Changing a minibinder against an HU family DNA-binding protein

The target was an HU family DNA-binding protein from Shewanellaceae.

Target sequence: MNKKQLIERMAAKMAISHAQTKPQLEQILATIHQALTEGEKVYVPQFGTFELRYHLAKQGRNPQTGESIEIDGFNQPSFKPAPKLKEQVNS

Starting binder: SYSEEEKRQAEAYVDWMYLYLHHEFEEAEGESKEEVVERVLEEMLESAPPFLRPMVEEIAESVRDVLETSDGEIAKFYLYIMLDLMLAIVQ

Here is the predicted structure of the unmutated complex.
């Protein structure tokens, strides 16, 4: 399910327009983003955990072209799906 | 559903995209965050293994939608999350 399909389902369940639903979903994303920048994890039961994942400094390589880039260590936003969600998307 | 080779290609592709996205934001000079995101989306589409292209096209459309109502930092965050989800689906 992509973002467009999610917006369609939320709008139907909430009995409001897509135009009203889209900014609400984006505000949820912005709130999660802000929490991560403040050093917090966001745990949503049965859905998953948003957290920062640290990447060590390394060389990245484009698998198509062989292009290489050098990357300093950084914190990456990440999402770890809950076990129940992983089962549902793989069934 | 996905072959071992498809899983390997998805992992290599997504690993490249995590690093490329970070690198391009860090190395940007004279570009808006929106311009950086668009350039990263171009690489994402160009580098995608064929079997991932339908999902990658949906991700790109969704990221562009986020750019219409949010800044490039939120779009960058959203793209990291979508890449994580795509890899989880293939695994």
């Amino acid at each position: 399910m992509n973002k467009k399909q999610l917006i369609e389902r939320m709008a139907a369940k909430m009995a409001i327009s897509h135009a009203q639903t889209k900014p609400q979903l984006e505000q949820i994303l912005a709130t999660i983003h802000q929490a991560l920048t403040e050093g917090e994890k966001v745990y949503v039961p049965q859905f998953g955990t948003f957290e920062l994942r640290y990447h060590l400094a390394k060389q990245g390589r484009n698998p198509q072209t062989g292009e290489s880039i050098e990357i300093d260590g950084f914190n990456q936003p990440s999402f770890k799906p809950a076990p129940k969600l992983k089962e549902q998307v793989n069934s | 559903s996905y072959s071992e080779e498809e899983k390997r290609q998805a992992e290599a592709y997504v690993d490249w995209m995590y690093l490329y996205l970070h690198h391009e934001f860090e190395e940007a000079e004279g570009e808006s965050k929106e311009e950086v995101v668009e350039r990263v989306l171009e690489e994402m589409l160009e580098s995608a293994p064929p079997f991932l292209r339908p999902m990658v096209e949906e991700i790109a459309e969704s990221v562009r939608d986020v750019l219409e109502t949010s800044d490039g930092e939120i779009a960058k965050f959203y793209l990291y999350i979508m890449l994580d989800l795509m890899l989880a689906i293939v695994q």

All structures and binding outcomes here were computed, and none was tested by experiment.

1. The first mutant put tyrosine in place of the binder's His22, which touched the target's Phe74, and of its Ile81, which lay against the target's Phe50 and Pro77 through Phe79. The predicted binding call was a loss. No reliable complex emerged; perhaps tyrosine crowded the site of Ile81.

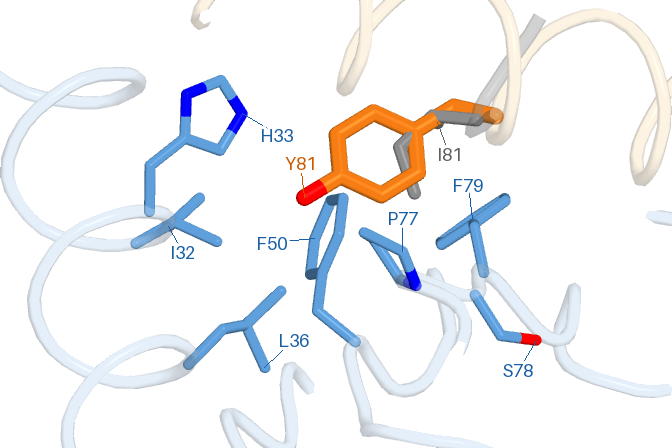
Tyrosine in place of Ile81 near target Phe50 and Phe79, with old side chains gray, new ones orange and target residues blue. The close-ups each come from a single predicted structure, whose polar contacts are dashed; the description keeps to bonds found in a majority of the models.

2. Next came arginine in place of the binder's Glu26, which had no steady partner. Predicted engagement was comparable to the working design, still the starting sequence. Arginine reached the target's Asp72 and Glu70 backbone, but exposed polar contacts may barely repay the water they displace.

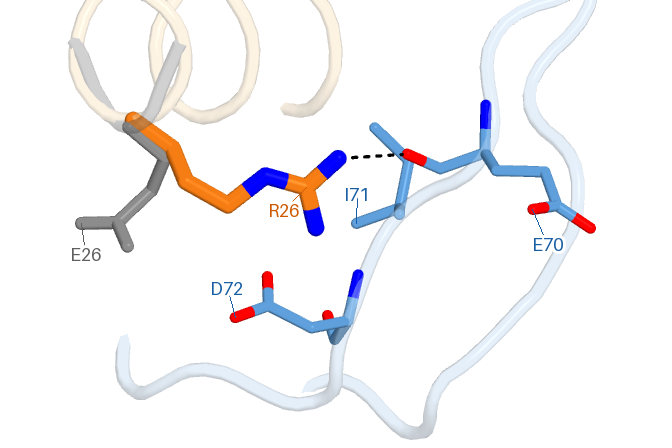
Arginine in place of Glu26, near target Glu70 and Asp72.

3. This mutant had threonine in place of Phe77, which nestled among the target's Leu29, Ile32, His33, Leu36 and Pro77, and tyrosine in place of Asp84, which bonded to target Arg53 and the Phe79 backbone. The prediction was a large regression. No dependable arrangement appeared, plausibly because a hydrophobic anchor and a salt bridge went together.

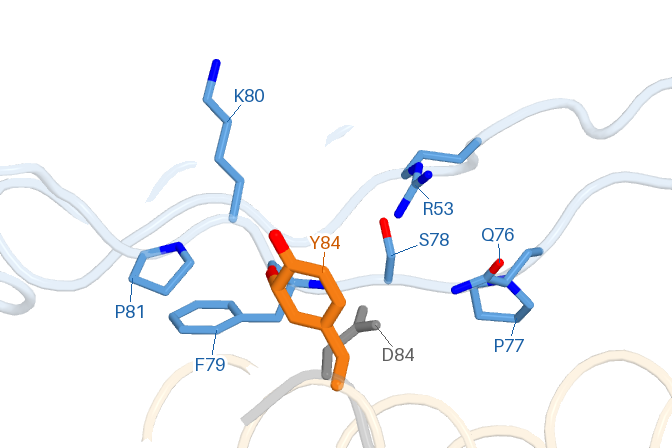
Tyrosine in place of Asp84, near target Arg53 and Phe79.

4. We turn to lysine in place of Glu27, which lacked steady contacts, and aspartate in place of Ser47, which grazed the target's Asn62 and Gln64. The computed consequence for complex formation was a gain, making this the working design. Asp47 hydrogen-bonded to target Asn62 and leaned on Gln64, a possible explanation, though the unpartnered Lys27 could have contributed.

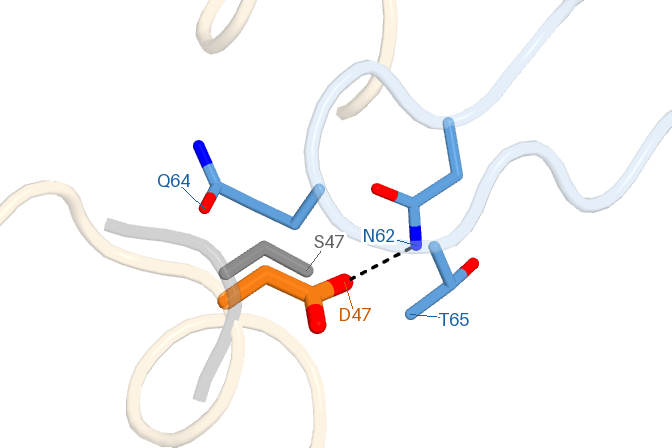
Aspartate in place of Ser47, near target Asn62 and Gln64.

5. Asparagine then went in place of that Asp47, and glutamine in place of Phe77, occupant of the pocket by the target's Leu36. The predicted call was a heavy loss. The binder found no convincing position, and a polar amide probably suited that greasy pocket poorly.

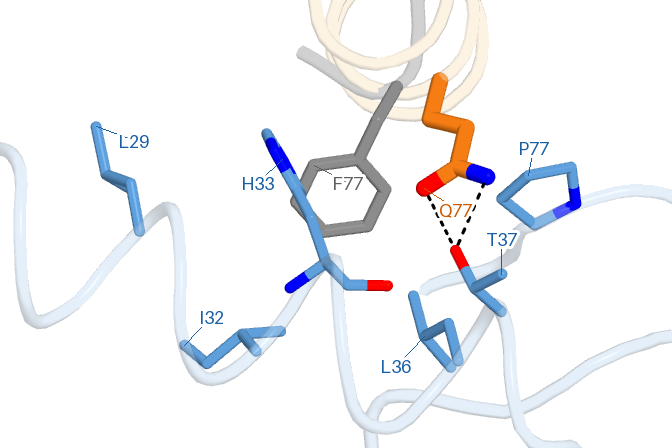
Glutamine in place of Phe77, near target Ile32, His33 and Leu36.

6. Here we had leucine in place of Val66 and glutamine in place of Met82, neither steadily touching the target. Modelled engagement stayed level with the working design. Leu66 reached the target's Lys3 and Glu26, while Gln82 found no partner; the added contact brought no evident benefit.

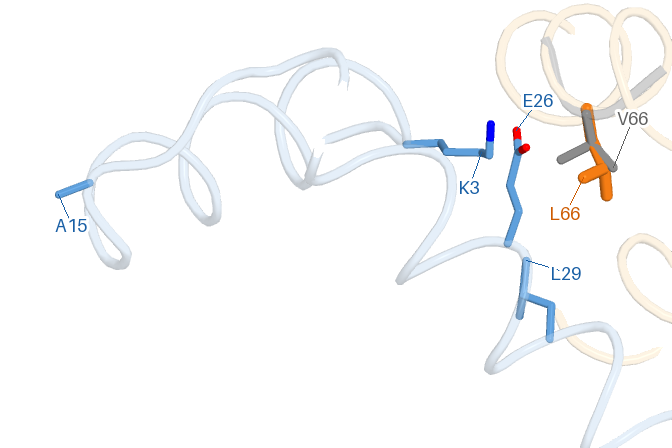
Leucine in place of Val66, near target Lys3 and Glu26.

7. This mutant carried valine in place of Thr69, which rested on the target's Lys22 and Glu26 and hydrogen-bonded to the latter. The prediction was a large improvement, and it became the working design. Valine kept both neighbours, the binder's Val66 and Ile74 reached target Leu29, and binder Glu68 paired with target Lys22. Exchanging a hydroxyl for a methyl apparently let the helices settle together, outweighing the lost bond.

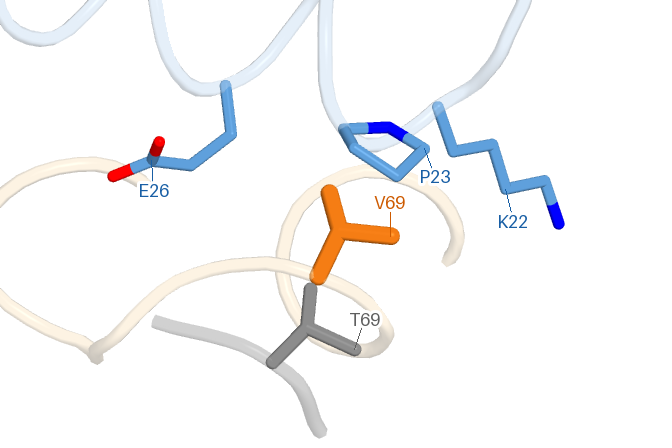
Valine in place of Thr69, near target Lys22 and Glu26.

8. Next were lysine in place of Asp65, which brushed the target's Lys22, and glutamate in place of Val66, which touched target Leu29. Complex formation was predicted to suffer badly. Glu66 paired with target Lys3, but Lys65 had no partner and binder Glu68 lost its salt bridge. Repulsion from target Lys22, or a charge beside Leu29, may have been responsible.

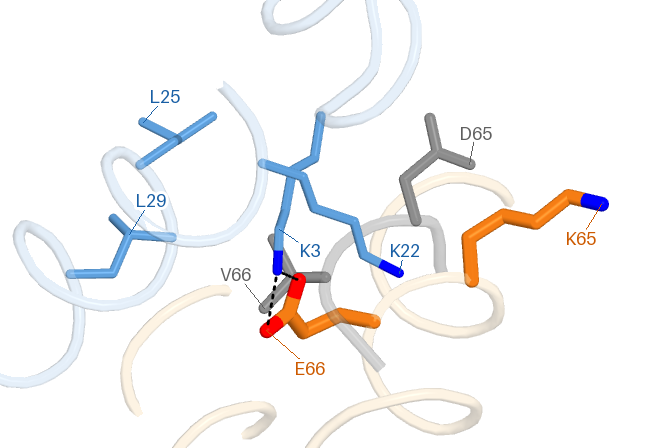
Glutamate in place of Val66 and lysine in place of Asp65, near target Lys3, Lys22 and Leu29.

9. Four changes came together: arginine in place of Tyr2, asparagine in place of Asp47, glutamine in place of Asp84 and histidine in place of Ala88. The originals touched the target's Lys3, Asn62, Ser78 with Phe79, and Pro81, respectively. The predicted call was a steep loss. Arg2 let go, but the others kept their partners, so contacts explained little. Added positive charge may have disagreed with this basic target.

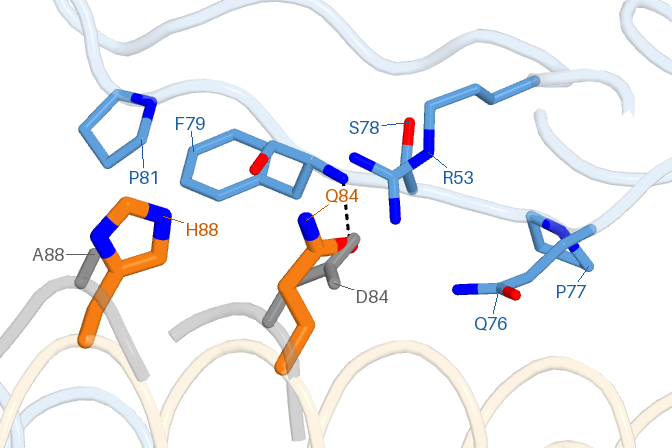
Glutamine in place of Asp84 and histidine in place of Ala88, near target Phe79 and Pro81.

10. Then came leucine in place of His23, which touched the target's Ile69 and Ile71, and tyrosine in place of Val69, beside target Lys22 and Glu26. Predicted engagement fell far below the working design. Leu23 lost target Ile71 and Tyr69 lost target Glu26; the ring was possibly too bulky there.

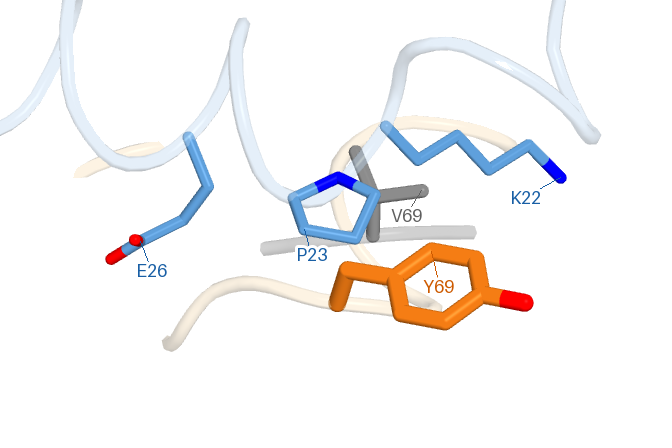
Tyrosine in place of Val69, near target Lys22 and Glu26.

11. This mutant had tryptophan in place of His22, isoleucine in place of Val66, glutamine in place of Ile74 and methionine in place of Leu85. These had touched, in order, the target's Phe74; Leu29; Leu29, Ala30 and His33; and Met10. The prediction was a major regression. Trp22 kept its partner, Met85 moved to target Phe79, and Gln74 hydrogen-bonded to target His33. Both Ile66 and Gln74 left target Leu29, suggesting weakened hydrophobic packing.

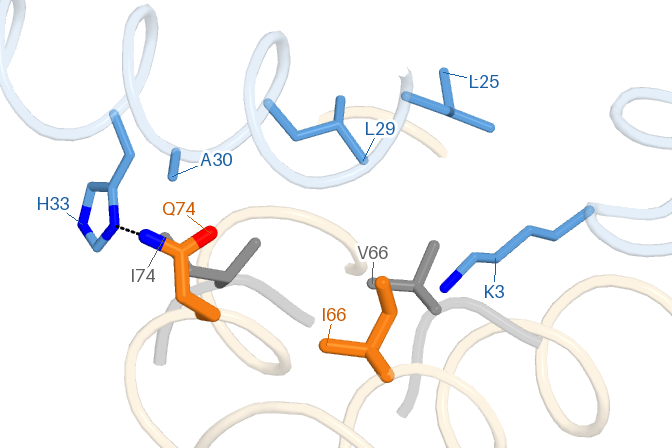
Glutamine in place of Ile74 and isoleucine in place of Val66, near target Leu29 and His33.

12. Leucine went in place of Tyr20, which skimmed the target's Ile69, and tyrosine in place of Glu68, partner of target Lys22. The computed consequence was no real difference. Leu20 stayed marginal and Tyr68 made no lasting contact, so that salt bridge seemed dispensable.

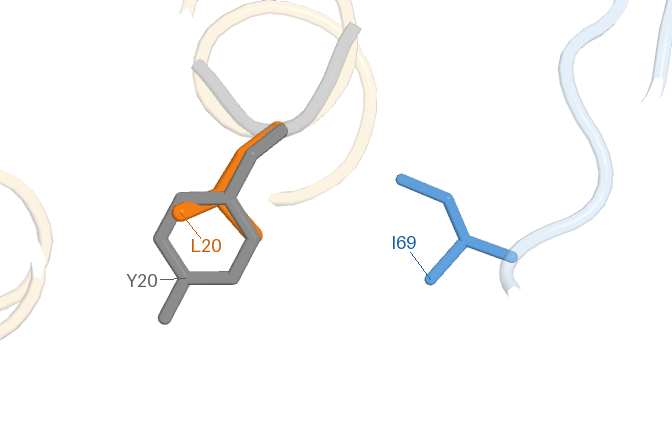
Leucine in place of Tyr20, near target Ile69.

13. Now we had glutamate in place of Asp15 and arginine in place of Glu29, both previously unpartnered, with glutamine in place of Tyr18 and methionine in place of Val66, which touched the target's Gln76 and Leu29, respectively. The predicted call was a gain, and all four entered the working design. Glu15 paired with target Lys58, Gln18 hydrogen-bonded to target Gln76, and Met66 spanned target Leu25, Glu26 and Leu29; Arg29 stayed free. Longer reach probably helped, though no change was isolated.

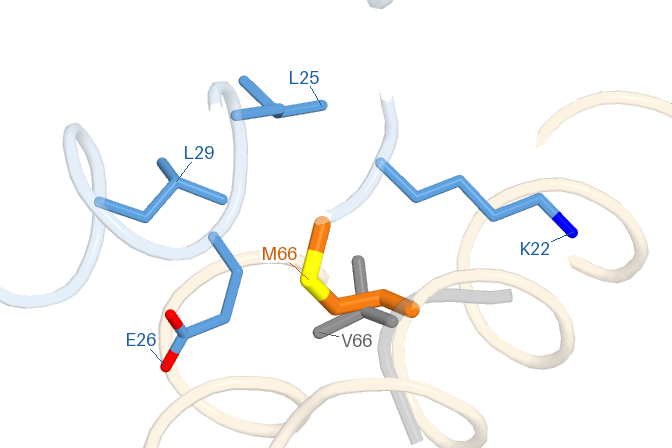
Methionine in place of Val66, near target Leu25, Glu26 and Leu29.

14. On the binder's first helix came tyrosine in place of Trp16, isoleucine in place of Leu19, tyrosine in place of His22 and arginine in place of His23. Trp16 had covered the target's Gly60 through Pro63, Glu67 and Ile69; the others shared target His55, Lys58, Ile69, Ile71 and Phe74. Predicted engagement was reduced. Positions 22 and 23 kept their partners, but Ile19 left target His55 and Phe74. Tyr16 bonded to target Glu67 while losing Gly60 and Pro63, perhaps because its ring was smaller.

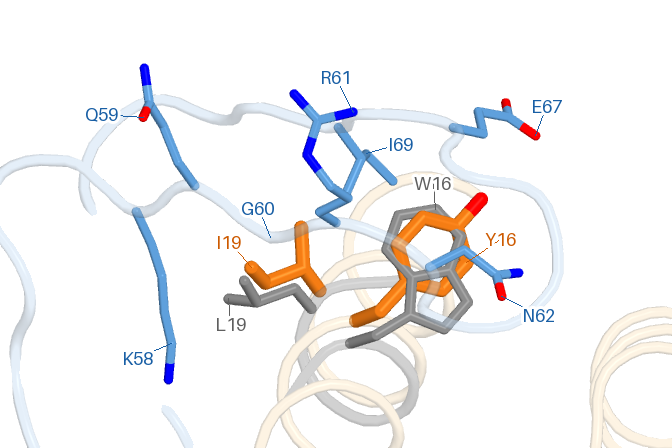
Tyrosine in place of Trp16 and isoleucine in place of Leu19, near target Lys58, Arg61 and Ile69.

15. This mutant had only serine in place of Phe77, in the target's hydrophobic pocket. The prediction was a severe regression. Serine hydrogen-bonded to target His33 and touched Pro77, but abandoned Leu29, Ile32 and Leu36. As with threonine and glutamine earlier, a smaller polar side chain apparently could not replace the ring.

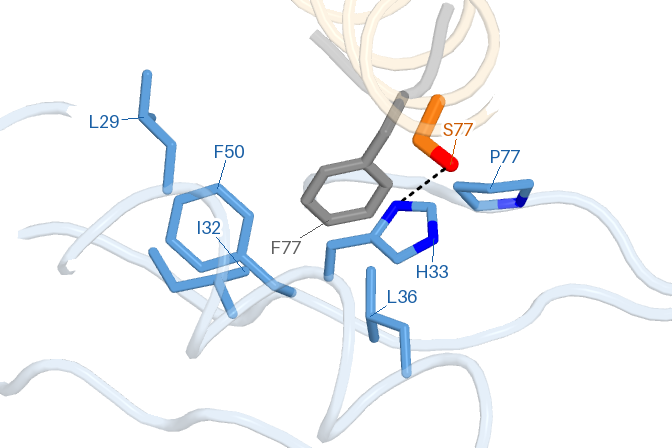
Serine in place of Phe77, near target Leu29, His33 and Leu36.

16. Two reversions followed: tyrosine in place of Gln18, bonded to the target's Gln76, and threonine in place of Val69, against target Lys22 and Glu26. Modelled complex formation was much poorer. Tyr18 merely touched its partner, Thr69 regained its hydrogen bond, and binder Met66 lost target Leu25. Given the seventh mutant, threonine was the likelier cause.

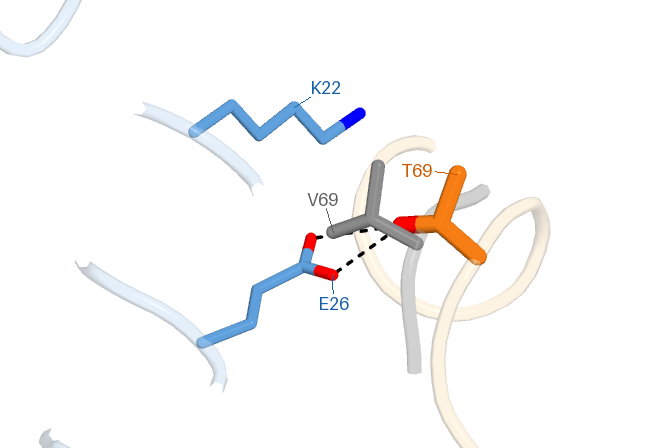
Threonine in place of Val69, near target Lys22 and Glu26.

17. Aspartate went in place of Glu73, which hardly reached the target's His33. The predicted call was no change. The shorter acid made no steady contact, and presumably had little to lose.

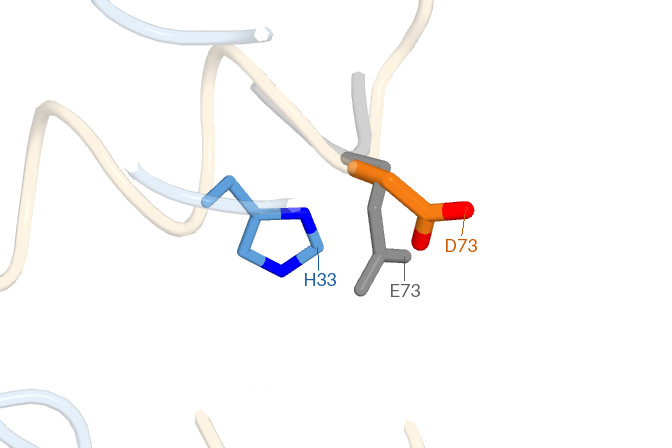
Aspartate in place of Glu73, near target His33.

18. This mutant put tryptophan in place of Ala12, isoleucine in place of both Glu15 and Trp16, and histidine in place of Asp47. The originals met the target's Pro63, Lys58, the stretch around Arg61, and Asn62, respectively. Predicted engagement dropped sharply. No trustworthy complex emerged, probably because several neighbouring contacts were disturbed at once.

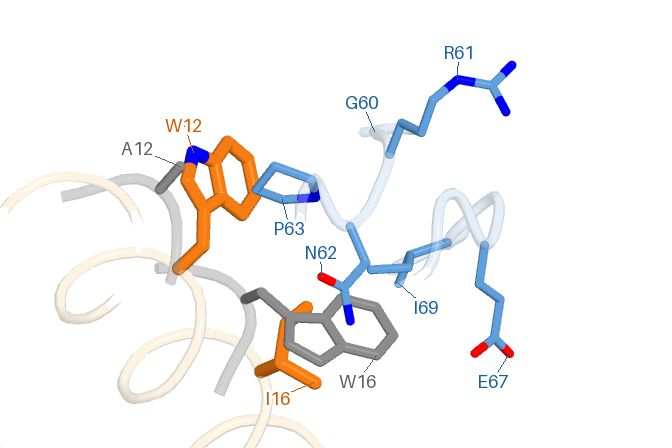
Isoleucine in place of Trp16 and tryptophan in place of Ala12, near target Arg61, Asn62 and Pro63.

The best design was the thirteenth mutant, with a confidently modelled interface predicted to be far better than the start. It carried Glu15, Gln18, Lys27, Arg29, Asp47, Met66 and Val69.

Its sequence: SYSEEEKRQAEAYVEWMQLYLHHEFEKARGESKEEVVERVLEEMLEDAPPFLRPMVEEIAESVRDMLEVSDGEIAKFYLYIMLDLMLAIVQ

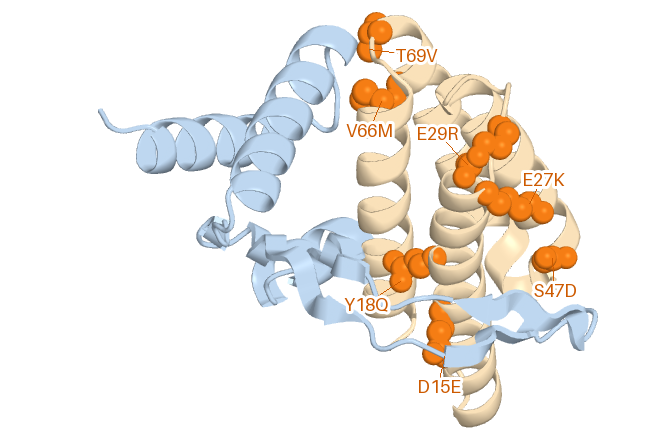
The whole final complex, target pale blue and binder pale orange, with side chains differing from the start as orange spheres.

So what did this target want? The predictions most clearly favored phenylalanine at binder position 77, filling the pocket by target Ile32 and Leu36, and small, nonpolar valine at 69, against target Lys22 and Glu26. Evidence from combined changes favored hydrophobic Met66, Ile74 and Ile81 nearby, with Trp16 and Leu19 along the target's extended strands. It also supported binder Glu15, Gln18, Asp47 and Asp84 as polar partners for target Lys58, Gln76, Asn62 and the Phe79 backbone. The predictions argued against small polar residues at binder position 77, threonine or probably a bulky ring at 69, and trading hydrophobic packing for an extra hydrogen bond or salt bridge.